The target is a transcription regulator TrmB N-terminal domain-containing protein from Thermoplasmata.

Target sequence: MFTWIFGENPFVKVLDFMTDHLDYDYSVSDIAEYSEVSRPSVYRVLPALLEKGIIAKTREVGNSTMYKLDTGNSVVRQMLKFDFELSRLIAESEKVPQATVQKTSAKKNARPQTRHSGVATFS

Starting nanobody, numbered sequentially along the chain: QVQLQESGGGLVQAGGSLRLSCAASGSTISANYMTWYRQAPGKQREWVATMFLGLPDEYASSVEGRFTLSRDNAKNTVYLQMNSLKPEDTAVYYCNLQRHGRHYWGQGTQVTVSS

Predicted structure:
Amino acid sequence: MFTWIFGENPFVKVLDFMTDHLDYDYSVSDIAEYSEVSRPSVYRVLPALLEKGIIAKTREVGNSTMYKLDTGNSVVRQMLKFDFELSRLIAESEKVPQATVQKTSAKKNARPQTRHSGVATFS
Amino acid sequence: QVQLQESGGGLVQAGGSLRLSCAASGSTISANYMTWYRQAPGKQREWVATMFLGLPDEYASSVEGRFTLSRDNAKNTVYLQMNSLKPEDTAVYYCNLQRHGRHYWGQGTQVTVSS
């Protein structure tokens, strides 16, 4: 929902992807692919997110560092609540009321969910 | 692609119970939250309850204490247990998932509460 209200810049796109995908950690390449941001832009965005504790490094896999949203951070938890309130605003306004009448999405959202199963982080 | 399918609706007398199910297909239920809405004829769609990943579940004041969310990860399914049902709970119930600003809706399941 963050790109909906704040715009389509690389920082917001990366943040929006990470807030939508809590159940797994991601490489820079994964983040770039799924947020639709260039790898150089991801490298420019990540340091600010790390410094603020919005994301954290989780592990090293080969030559790749993995990153995940830090749901232990109270600011992150408020961001998730805000994202829900934006979603509710749209849903109650009936802007997309008939899922059976309008198209179903054929696009995948994030590839990595299938690697580690969807059970990983749902509390 | 993600598809949601509600089930478990029906006709029940006031004070009765129903359990609604929302099964996701095409992917796992790994979203940050999943939400139940309801819509009675001629009324606006209203929020009922939300299951959060990593936060307490939240309920509309009209259903709090009567409705309970739960989840079965193995079945990729979220449940809404509805107890002490009232005629005002009569509506089509929809489950909803949001990713990247896109909403996914089920077809809805009718709940009718009679006296």
């Amino acid at each position: 929902m963050f790109t909906w209200i704040f715009g389509e810049n690389p920082f917001v796109k990366v943040l929006d992807f990470m807030t939508d995908h809590l159940d797994y950690d991601y490489s820079v390449s994964d983040i770039a692919e799924y947020s639709e941001v260039s790898r150089p832009s991801v490298y420019r965005v990540l340091p600010a997110l790390l410094e603020k504790g919005i994301i954290a490094k989780t592990r090293e896999v080969g030559n790749s560092t993995m990153y995940k949203l830090d749901t232990g951070n109270s600011v992150v938890r408020q961001m998730l609540k805000f994202d829900f309130e934006l979603s509710r605003l749209i849903a109650e306004s009936e802007k997309v009321p008939q899922a059976t009448v309008q198209k179903t999405s054929a696009k995948k959202n994030a590839r990595p969910q299938t690697r580690h199963s969807g059970v990983a982080t749902f509390s | 692609q993600v598809q949601l399918q509600e089930s478990g609706g029906g006709l029940v007398q006031a004070g009765g119970s129903l359990r609604l199910s929302c099964a996701a297909s095409g992917s796992t239920i790994s979203a940050n939250y999943m939400t139940w809405y309801r819509q009675a004829p001629g009324k606006q769609r209203e929020w009922v309850a939300t299951m959060f990943l990593g936060l307490p579940d939240e309920y509309a004041s009209s259903v709090e204490g009567r409705f309970t969310l739960s989840r079965d990860n193995a079945k990729n399914t979220v449940y809404l247990q509805m107890n002490s049902l009232k005629p005002e709970d009569t509506a089509v119930y929809y489950c909803n998932l949001q990713r990247h600003g896109r909403h996914y809706w089920g077809q809805g399941t009718q709940v009718t509460v009679s006296s």

All structures and changes in binding described here are computational predictions, not experimental observations.

The first step mutates Ser30 to Val and Asn32 to Asp, both in the binder's CDR1, and the variant is predicted to bind far worse. In the starting design, Ser30 only grazes the target's Asp20 and Asp23, while Asn32 hydrogen-bonds to the backbone of Thr19 and rests against Asp20 and Leu22. No reliable complex emerges for the variant. A new negative charge beside Asp20 is a plausible cause, although the two mutations cannot be separated.

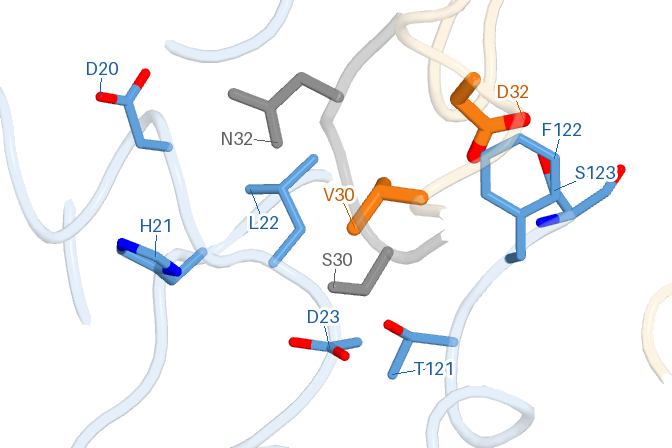
Ser30 to Val and Asn32 to Asp laid onto the earlier pose near target Asp20, Leu22 and Asp23, with old side chains gray, new ones orange and target residues blue. Dashes in these pictures mark polar contacts in a single prediction; a bond that most other predictions lack is treated as absent in the text.

Changing Gly54 to Ala in CDR2 is predicted to improve binding. The glycine makes only slight contact with the target's Arg77, whereas the alanine packs against Leu22 and Thr71 as the binder shifts position. The added methyl group probably fills a little unused space, and it may also stiffen the loop. This variant becomes the parent sequence, the best design so far, on which further mutations are built and judged.

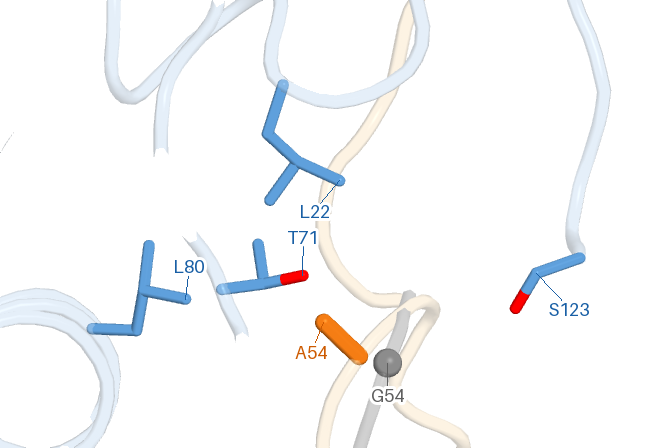
Gly54 to Ala, with target Leu22, Thr71 and Leu80.

The next step combines Tyr33 to Leu with Met34 to Tyr in CDR1, and predicted affinity decreases sharply. In the parent, Tyr33 hydrogen-bonds to the target's Asp83 and lies against Phe84 and Ser87, while Met34 contacts Phe122. The variant cannot be placed with confidence. Leucine offers neither an aromatic ring nor a hydroxyl group, which could explain the loss, but the bulkier residue at 34 may also contribute.

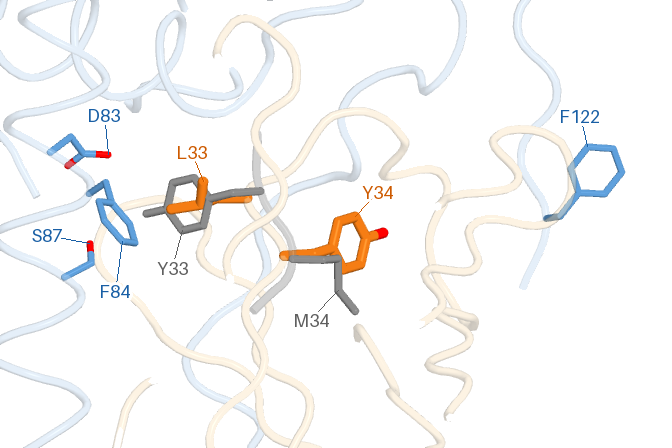
Tyr33 to Leu and Met34 to Tyr, with target Asp83, Phe84, Ser87 and Phe122.

For Phe52 to Met, a single mutation in CDR2, the predicted effect is strongly negative. The parent's phenylalanine packs against the target's Phe84, and with methionine the binding mode becomes uncertain. Both side chains are hydrophobic, so the site appears to need something more specific, probably the flat, rigid surface of a ring. The parent keeps Phe52.

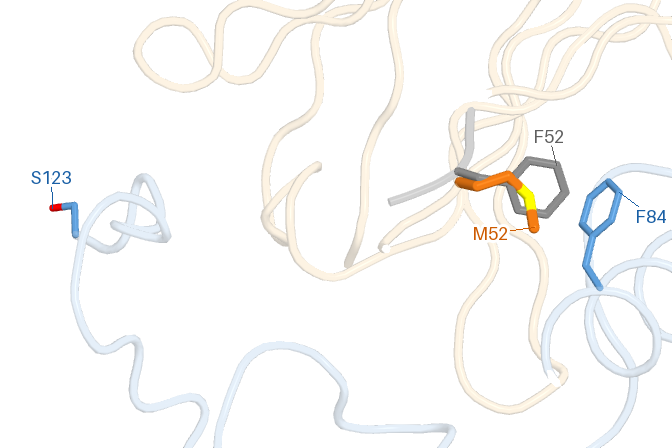
Phe52 to Met, with target Phe84 and Ser123.

A variant carrying Asn32 to Phe and Leu53 to Met underperforms by a wide margin in silico. Asn32 normally hydrogen-bonds to the backbone of the target's Thr19 and touches Asp20 and Leu22, and Leu53, in CDR2, rests on Leu22 and Asp23. No dependable pose is found. Phenylalanine cannot make the side-chain hydrogen bond, and the two mutations together may distort the fit around Leu22.

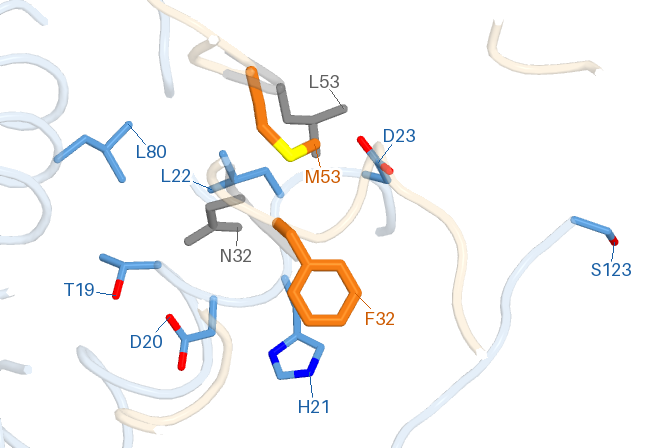
Asn32 to Phe and Leu53 to Met, with target Thr19, Asp20, Leu22 and Asp23.

Pairing Tyr33 to Val with Leu53 to His is predicted to impair binding severely. Valine is too short to cover the target's Phe84 and Ser87 as tyrosine does, and it cannot hydrogen-bond to Asp83 through its side chain. Histidine puts a polar ring where leucine meets Leu22 and Asp23. Either change could be responsible, and the modelled complex is too uncertain to distinguish them.

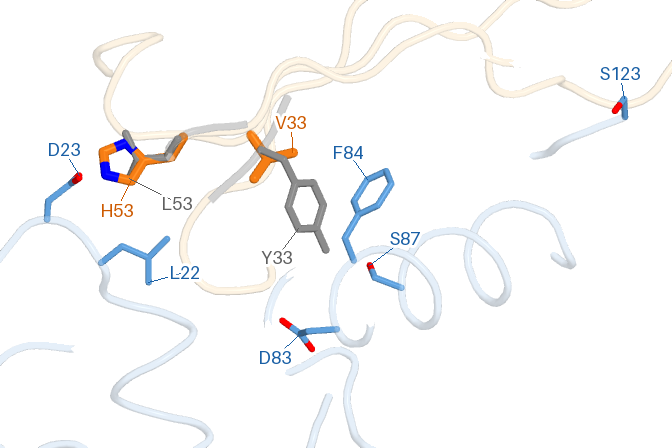
Tyr33 to Val and Leu53 to His, with target Leu22, Asp23, Asp83 and Phe84.

With Ala31 to Arg in CDR1 and Leu55 to Ile in CDR2, the binder is predicted to bind much worse. Ala31 only brushes the target's Thr121, but Leu55 nestles against Arg77, Leu80 and Lys81. The variant has no trustworthy pose. Isoleucine branches closer to the backbone than leucine and may fit this surface poorly, or the long, charged arginine may be hard to accommodate.

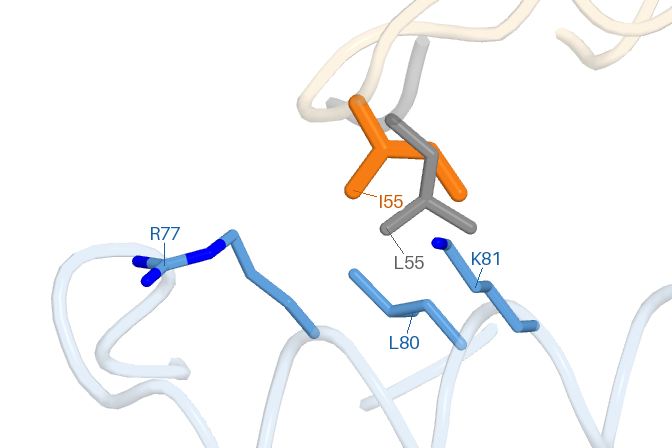
Leu55 to Ile, with target Arg77, Leu80 and Lys81.

Predicted affinity falls steeply when the step is Ser30 to Arg together with Tyr33 to Ile. Ser30 makes glancing contacts with the target's Asp20, His21, Asp23, Val119 and Ala120. Arginine might seem suited to the aspartates, but no credible complex forms to show a salt bridge. Any benefit may be outweighed by losing Tyr33's hydrogen bond to Asp83 and its packing against Phe84 and Ser87.

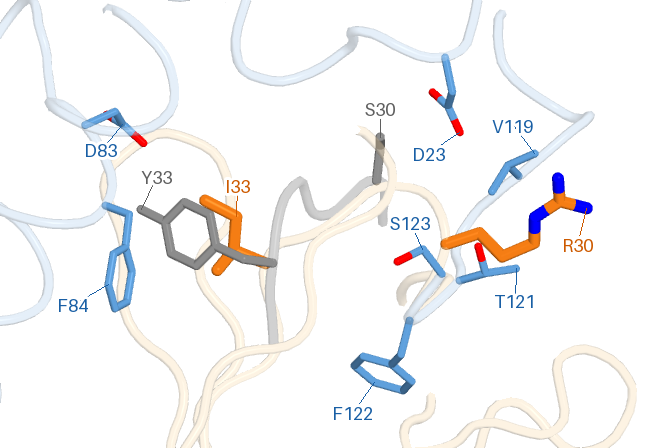
Ser30 to Arg and Tyr33 to Ile laid onto the earlier pose, with target Asp23, Asp83, Phe84 and Val119.

The combination of Tyr33 to His and Leu53 to Ile also has a large negative predicted effect. The binder shifts, and His33 merely skims the target's Leu22, abandoning the tyrosine's contacts with Asp83, Phe84 and Ser87. Ile53 keeps Leu22 but loses Asp23, and Asn32 loses both Leu22 and its hydrogen bond to Thr19. Framework Arg45 gains a hydrogen bond to the backbone of the target's Glu94, apparently too little to compensate. A smaller polar ring does not reproduce the role of tyrosine in this variant.

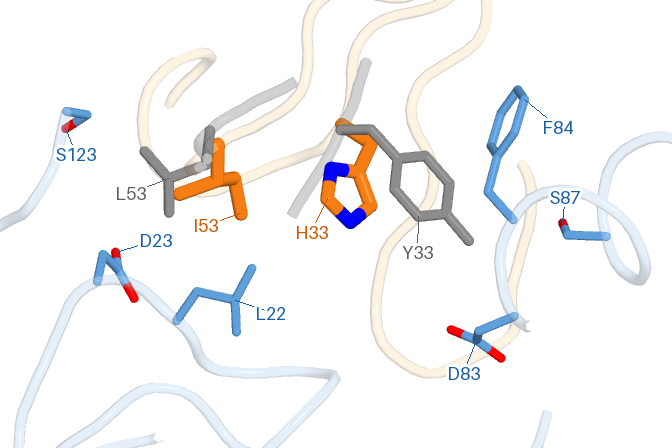
Tyr33 to His and Leu53 to Ile, with target Leu22, Asp23, Asp83, Phe84 and Ser87.

Mutating Ser30 to Asn and Thr35 to Trp in CDR1 is predicted to impair binding greatly. Both original residues touch the target only lightly, Ser30 around Asp20 and Asp23, and Thr35 at Phe84. No well-defined complex results. The tryptophan is the likelier culprit, since it adds much bulk where other binder residues already surround Phe84, but it is not tested alone.

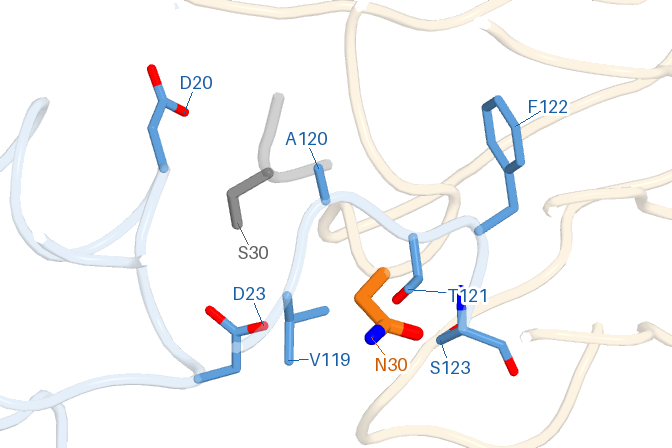
Ser30 to Asn laid onto the earlier pose, with target Asp20, Asp23, Val119 and Ala120.

In CDR3, His100 to Gly with His103 to Glu gives a variant predicted to bind far worse. In the parent, the backbone of His100 hydrogen-bonds to the target's Asp20, and the residue packs against Asp20, His21 and Asn109. His103 lies on Ser87. The variant's placement is unreliable. It gives up histidine packing and brings a negative charge toward a helix that carries Asp83, and either could be costly.

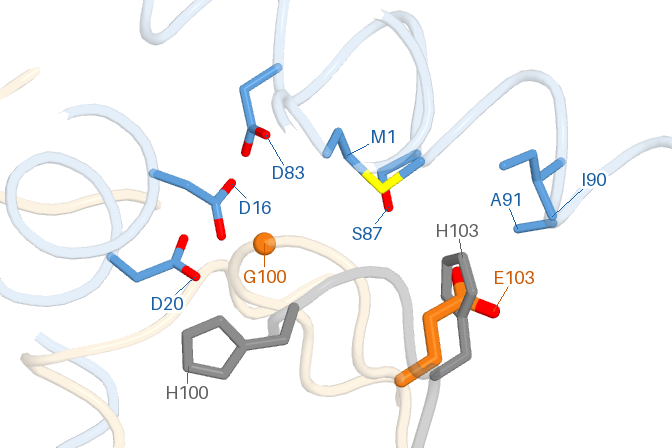
His100 to Gly and His103 to Glu laid onto the earlier pose, with target Asp20, Asp83 and Ser87.

The step that makes Tyr33 to Trp and Ala54 to Ser strongly underperforms in silico. Tryptophan is aromatic but larger than tyrosine, and it lacks the hydroxyl group suited to the target's Asp83. Serine makes position 54 polar where alanine packs against Leu22 and Thr71. Both are possible liabilities, and without a convincing pose neither can be singled out. The parent still differs from the start only by Ala54.

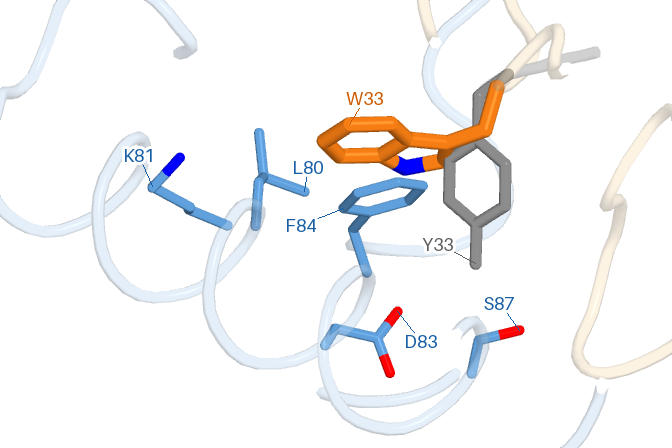
Tyr33 to Trp, with target Leu80, Asp83, Phe84 and Ser87.

The step that makes His100 to Gly and His103 to Gln outperforms the parent in silico. Gly100 sheds the histidine's packing but keeps the backbone hydrogen bond to the target's Asp20. Where His103 simply rested on Ser87, Gln103 hydrogen-bonds to both its side chain and its backbone. The binder shifts, so that Tyr33 adds packing and a backbone hydrogen bond at Asp83, and the binder's Gln98 also bonds to Asp83, although Ala54 leaves Leu22.

This variant differs from the earlier Gly100 variant only in having glutamine instead of glutamate at 103. The comparison suggests that the site prefers a neutral amide, which can donate hydrogen bonds, to a carboxylate of similar size. Whether Gly100 itself helps remains open. Both mutations enter the parent sequence.

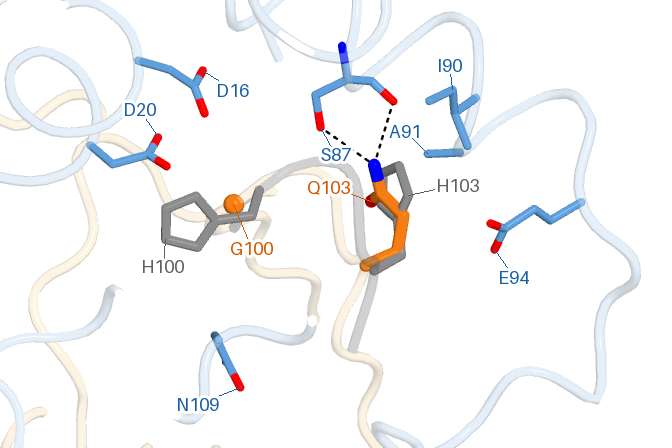
His100 to Gly and His103 to Gln, with target Asp20, Ser87, Ala91 and Asn109.

Predicted affinity decreases with Tyr33 to Asp and, in CDR3, Arg102 to Trp. Arg102 hardly meets the target's Gln102, while the tryptophan packs against the target's Val101 and Lys103. Asp33, however, keeps no stable contact, forfeiting the tyrosine's hold on Asp83, Phe84 and Ser87. In the shifted pose, Gln98 trades the target's Asp83 and Met1 for a hydrogen bond to Ser87, and Asn32 loses Leu22. New packing at the edge seems unable to repay losses at the centre.

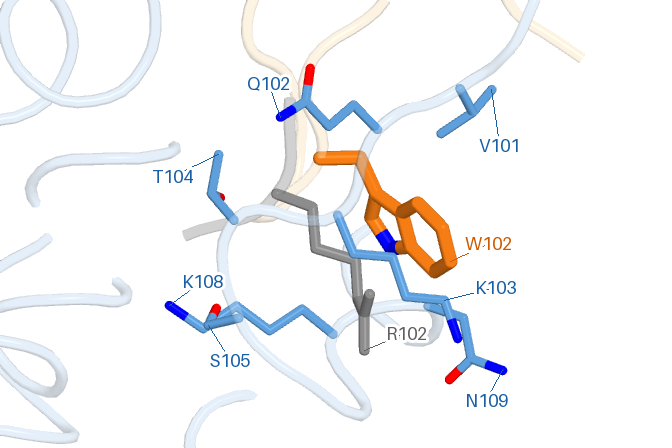
Arg102 to Trp, with target Val101, Gln102 and Lys103.

For Ser30 to Asn together with Arg102 to Gln, the predicted effect is positive. Ser30 hydrogen-bonds to the target's Asp23 in the current parent, and Asn30 retains only a faint contact, so this position does not explain the gain. The binder's Gln102 packs against the target's Arg111, an approach that may be easier without arginine's positive charge. The pose also shifts, and the binder's Arg99 gains a hydrogen bond to the backbone of Asp20. Neither mutation can take sole credit, and both are carried forward. The tolerance of Asn30 here adds to the suspicion that Trp35 caused the earlier loss.

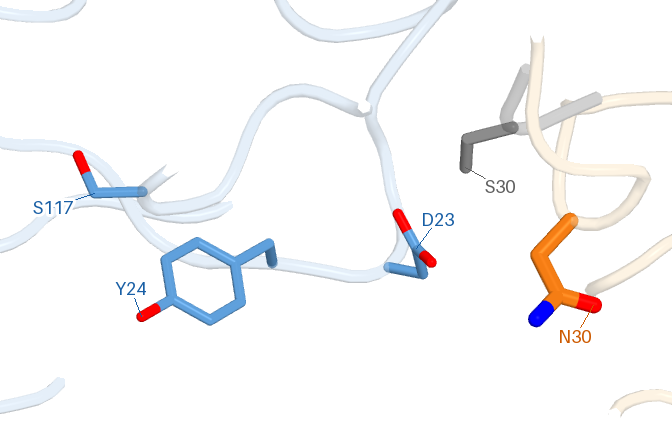
Ser30 to Asn, with target Asp23, Tyr24 and Ser117.

Making Gly100 to Arg and Gly101 to Leu in CDR3 is predicted to impair binding. Arg100 hydrogen-bonds to the backbones of the target's Met1 and Tyr34, but the bond that Gly100 made to Asp20 disappears. Leu101 packs against Met1 and Trp4, where glycine only skirted Met1. As the binder moves, Gln98 gains a hydrogen bond to Ser87 and Arg99 loses its packing on His21. The new contacts appear to be worth less than the loop's hold on Asp20 and His21.

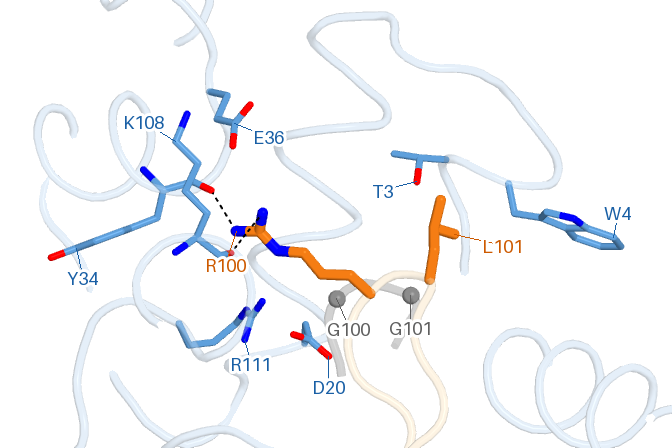
Gly100 to Arg and Gly101 to Leu, with target Trp4, Asp20 and Tyr34.

A variant with Asn32 to Ile and Leu53 to Arg is predicted to bind worse. In this parent, Asn32 packs against the target's Leu80 and hydrogen-bonds to its backbone. Ile32 instead lies against Thr19, Asp20 and Leu22, with no hydrogen bond. Arg53 preserves the contact with Leu22 and forms a salt bridge with Asp23, but Arg99 stops packing against Asp20 and His21. An exposed salt bridge competes with water and may not offset these losses.

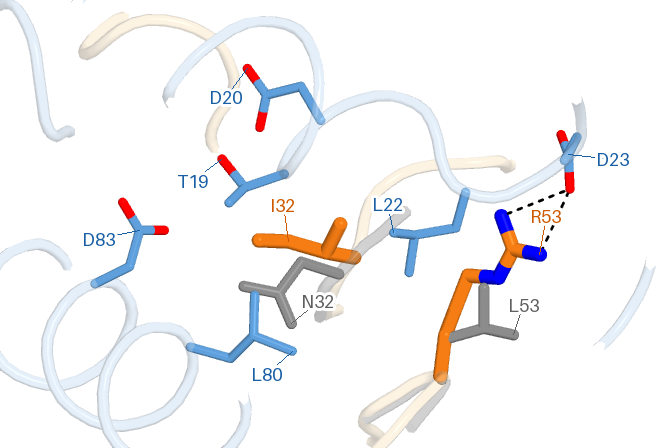
Asn32 to Ile and Leu53 to Arg, with the old binder laid onto the new pose near target Asp20, Leu22, Asp23 and Leu80.

On its own, Arg99 to Ala in CDR3 underperforms in silico. The arginine hydrogen-bonds to the backbone of the target's Asp20 and packs against Asp20 and His21. Alanine scarcely reaches Asp20, and the pose shifts. This single mutation supports a contribution from Arg99, probably through its reach and its ability to donate hydrogen bonds, and the parent keeps it.

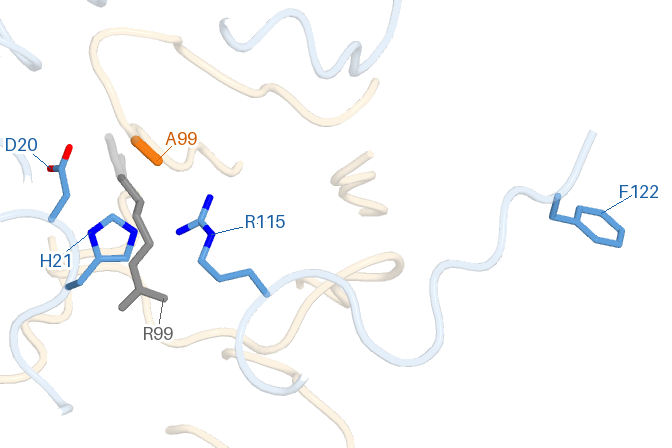
Arg99 to Ala, with target Asp20, His21, Arg115 and Phe122.

The best design overall carries Ser30 to Asn, Gly54 to Ala, His100 to Gly, Arg102 to Gln and His103 to Gln. It is predicted to bind far better than the starting nanobody, and its interface is modelled with confidence.

Final sequence: QVQLQESGGGLVQAGGSLRLSCAASGSTINANYMTWYRQAPGKQREWVATMFLALPDEYASSVEGRFTLSRDNAKNTVYLQMNSLKPEDTAVYYCNLQRGGQQYWGQGTQVTVSS

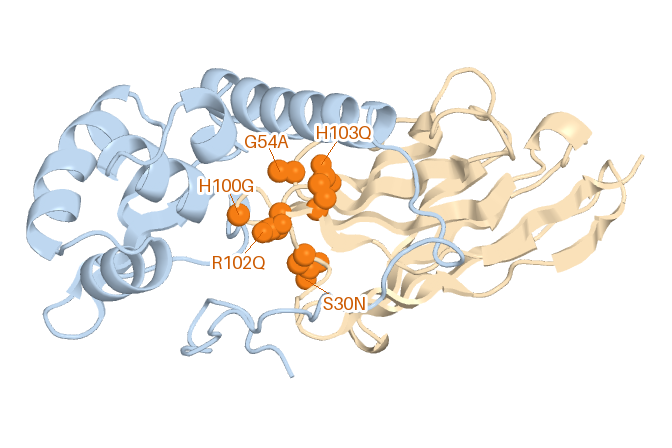
The whole final complex, with the target pale blue, the binder pale orange and side chains that differ from the start as orange spheres.

The predictions favor a binder centred on the target's helical stretch from Arg77 to Glu92. The target's Phe84 is covered by Tyr33, Trp47, Thr50 and Phe52, and an aromatic ring is preferred at 52. Tyr33 also hydrogen-bonds to Asp83, and every variant replacing it fares worse, though each carries another mutation. Neutral amides suit the nearby polar groups, with Asn32 bonding to the backbone of Leu80, Gln98 to Asp83 and Gln103 to Ser87. Along the same helix, Leu55 packs against Arg77, Leu80 and Lys81, Glu58 forms a salt bridge with Lys81, and framework Tyr37, Arg45 and Trp105 meet Ala91.

Around the target's Asp20 to Asp23, the predictions favor a long hydrogen-bond donor at binder position 99, a backbone at 100 that stays bonded to Asp20, and leucine at 53 against Leu22. Alanine is preferred to glycine at 54, beside Thr71. They disfavor glutamate at 103 and methionine at 52 and, less certainly, acidic residues at 32 or 33, a bulky residue at 35, and large side chains that gain peripheral contacts while the hold on Asp20, His21 or Asp83 is lost.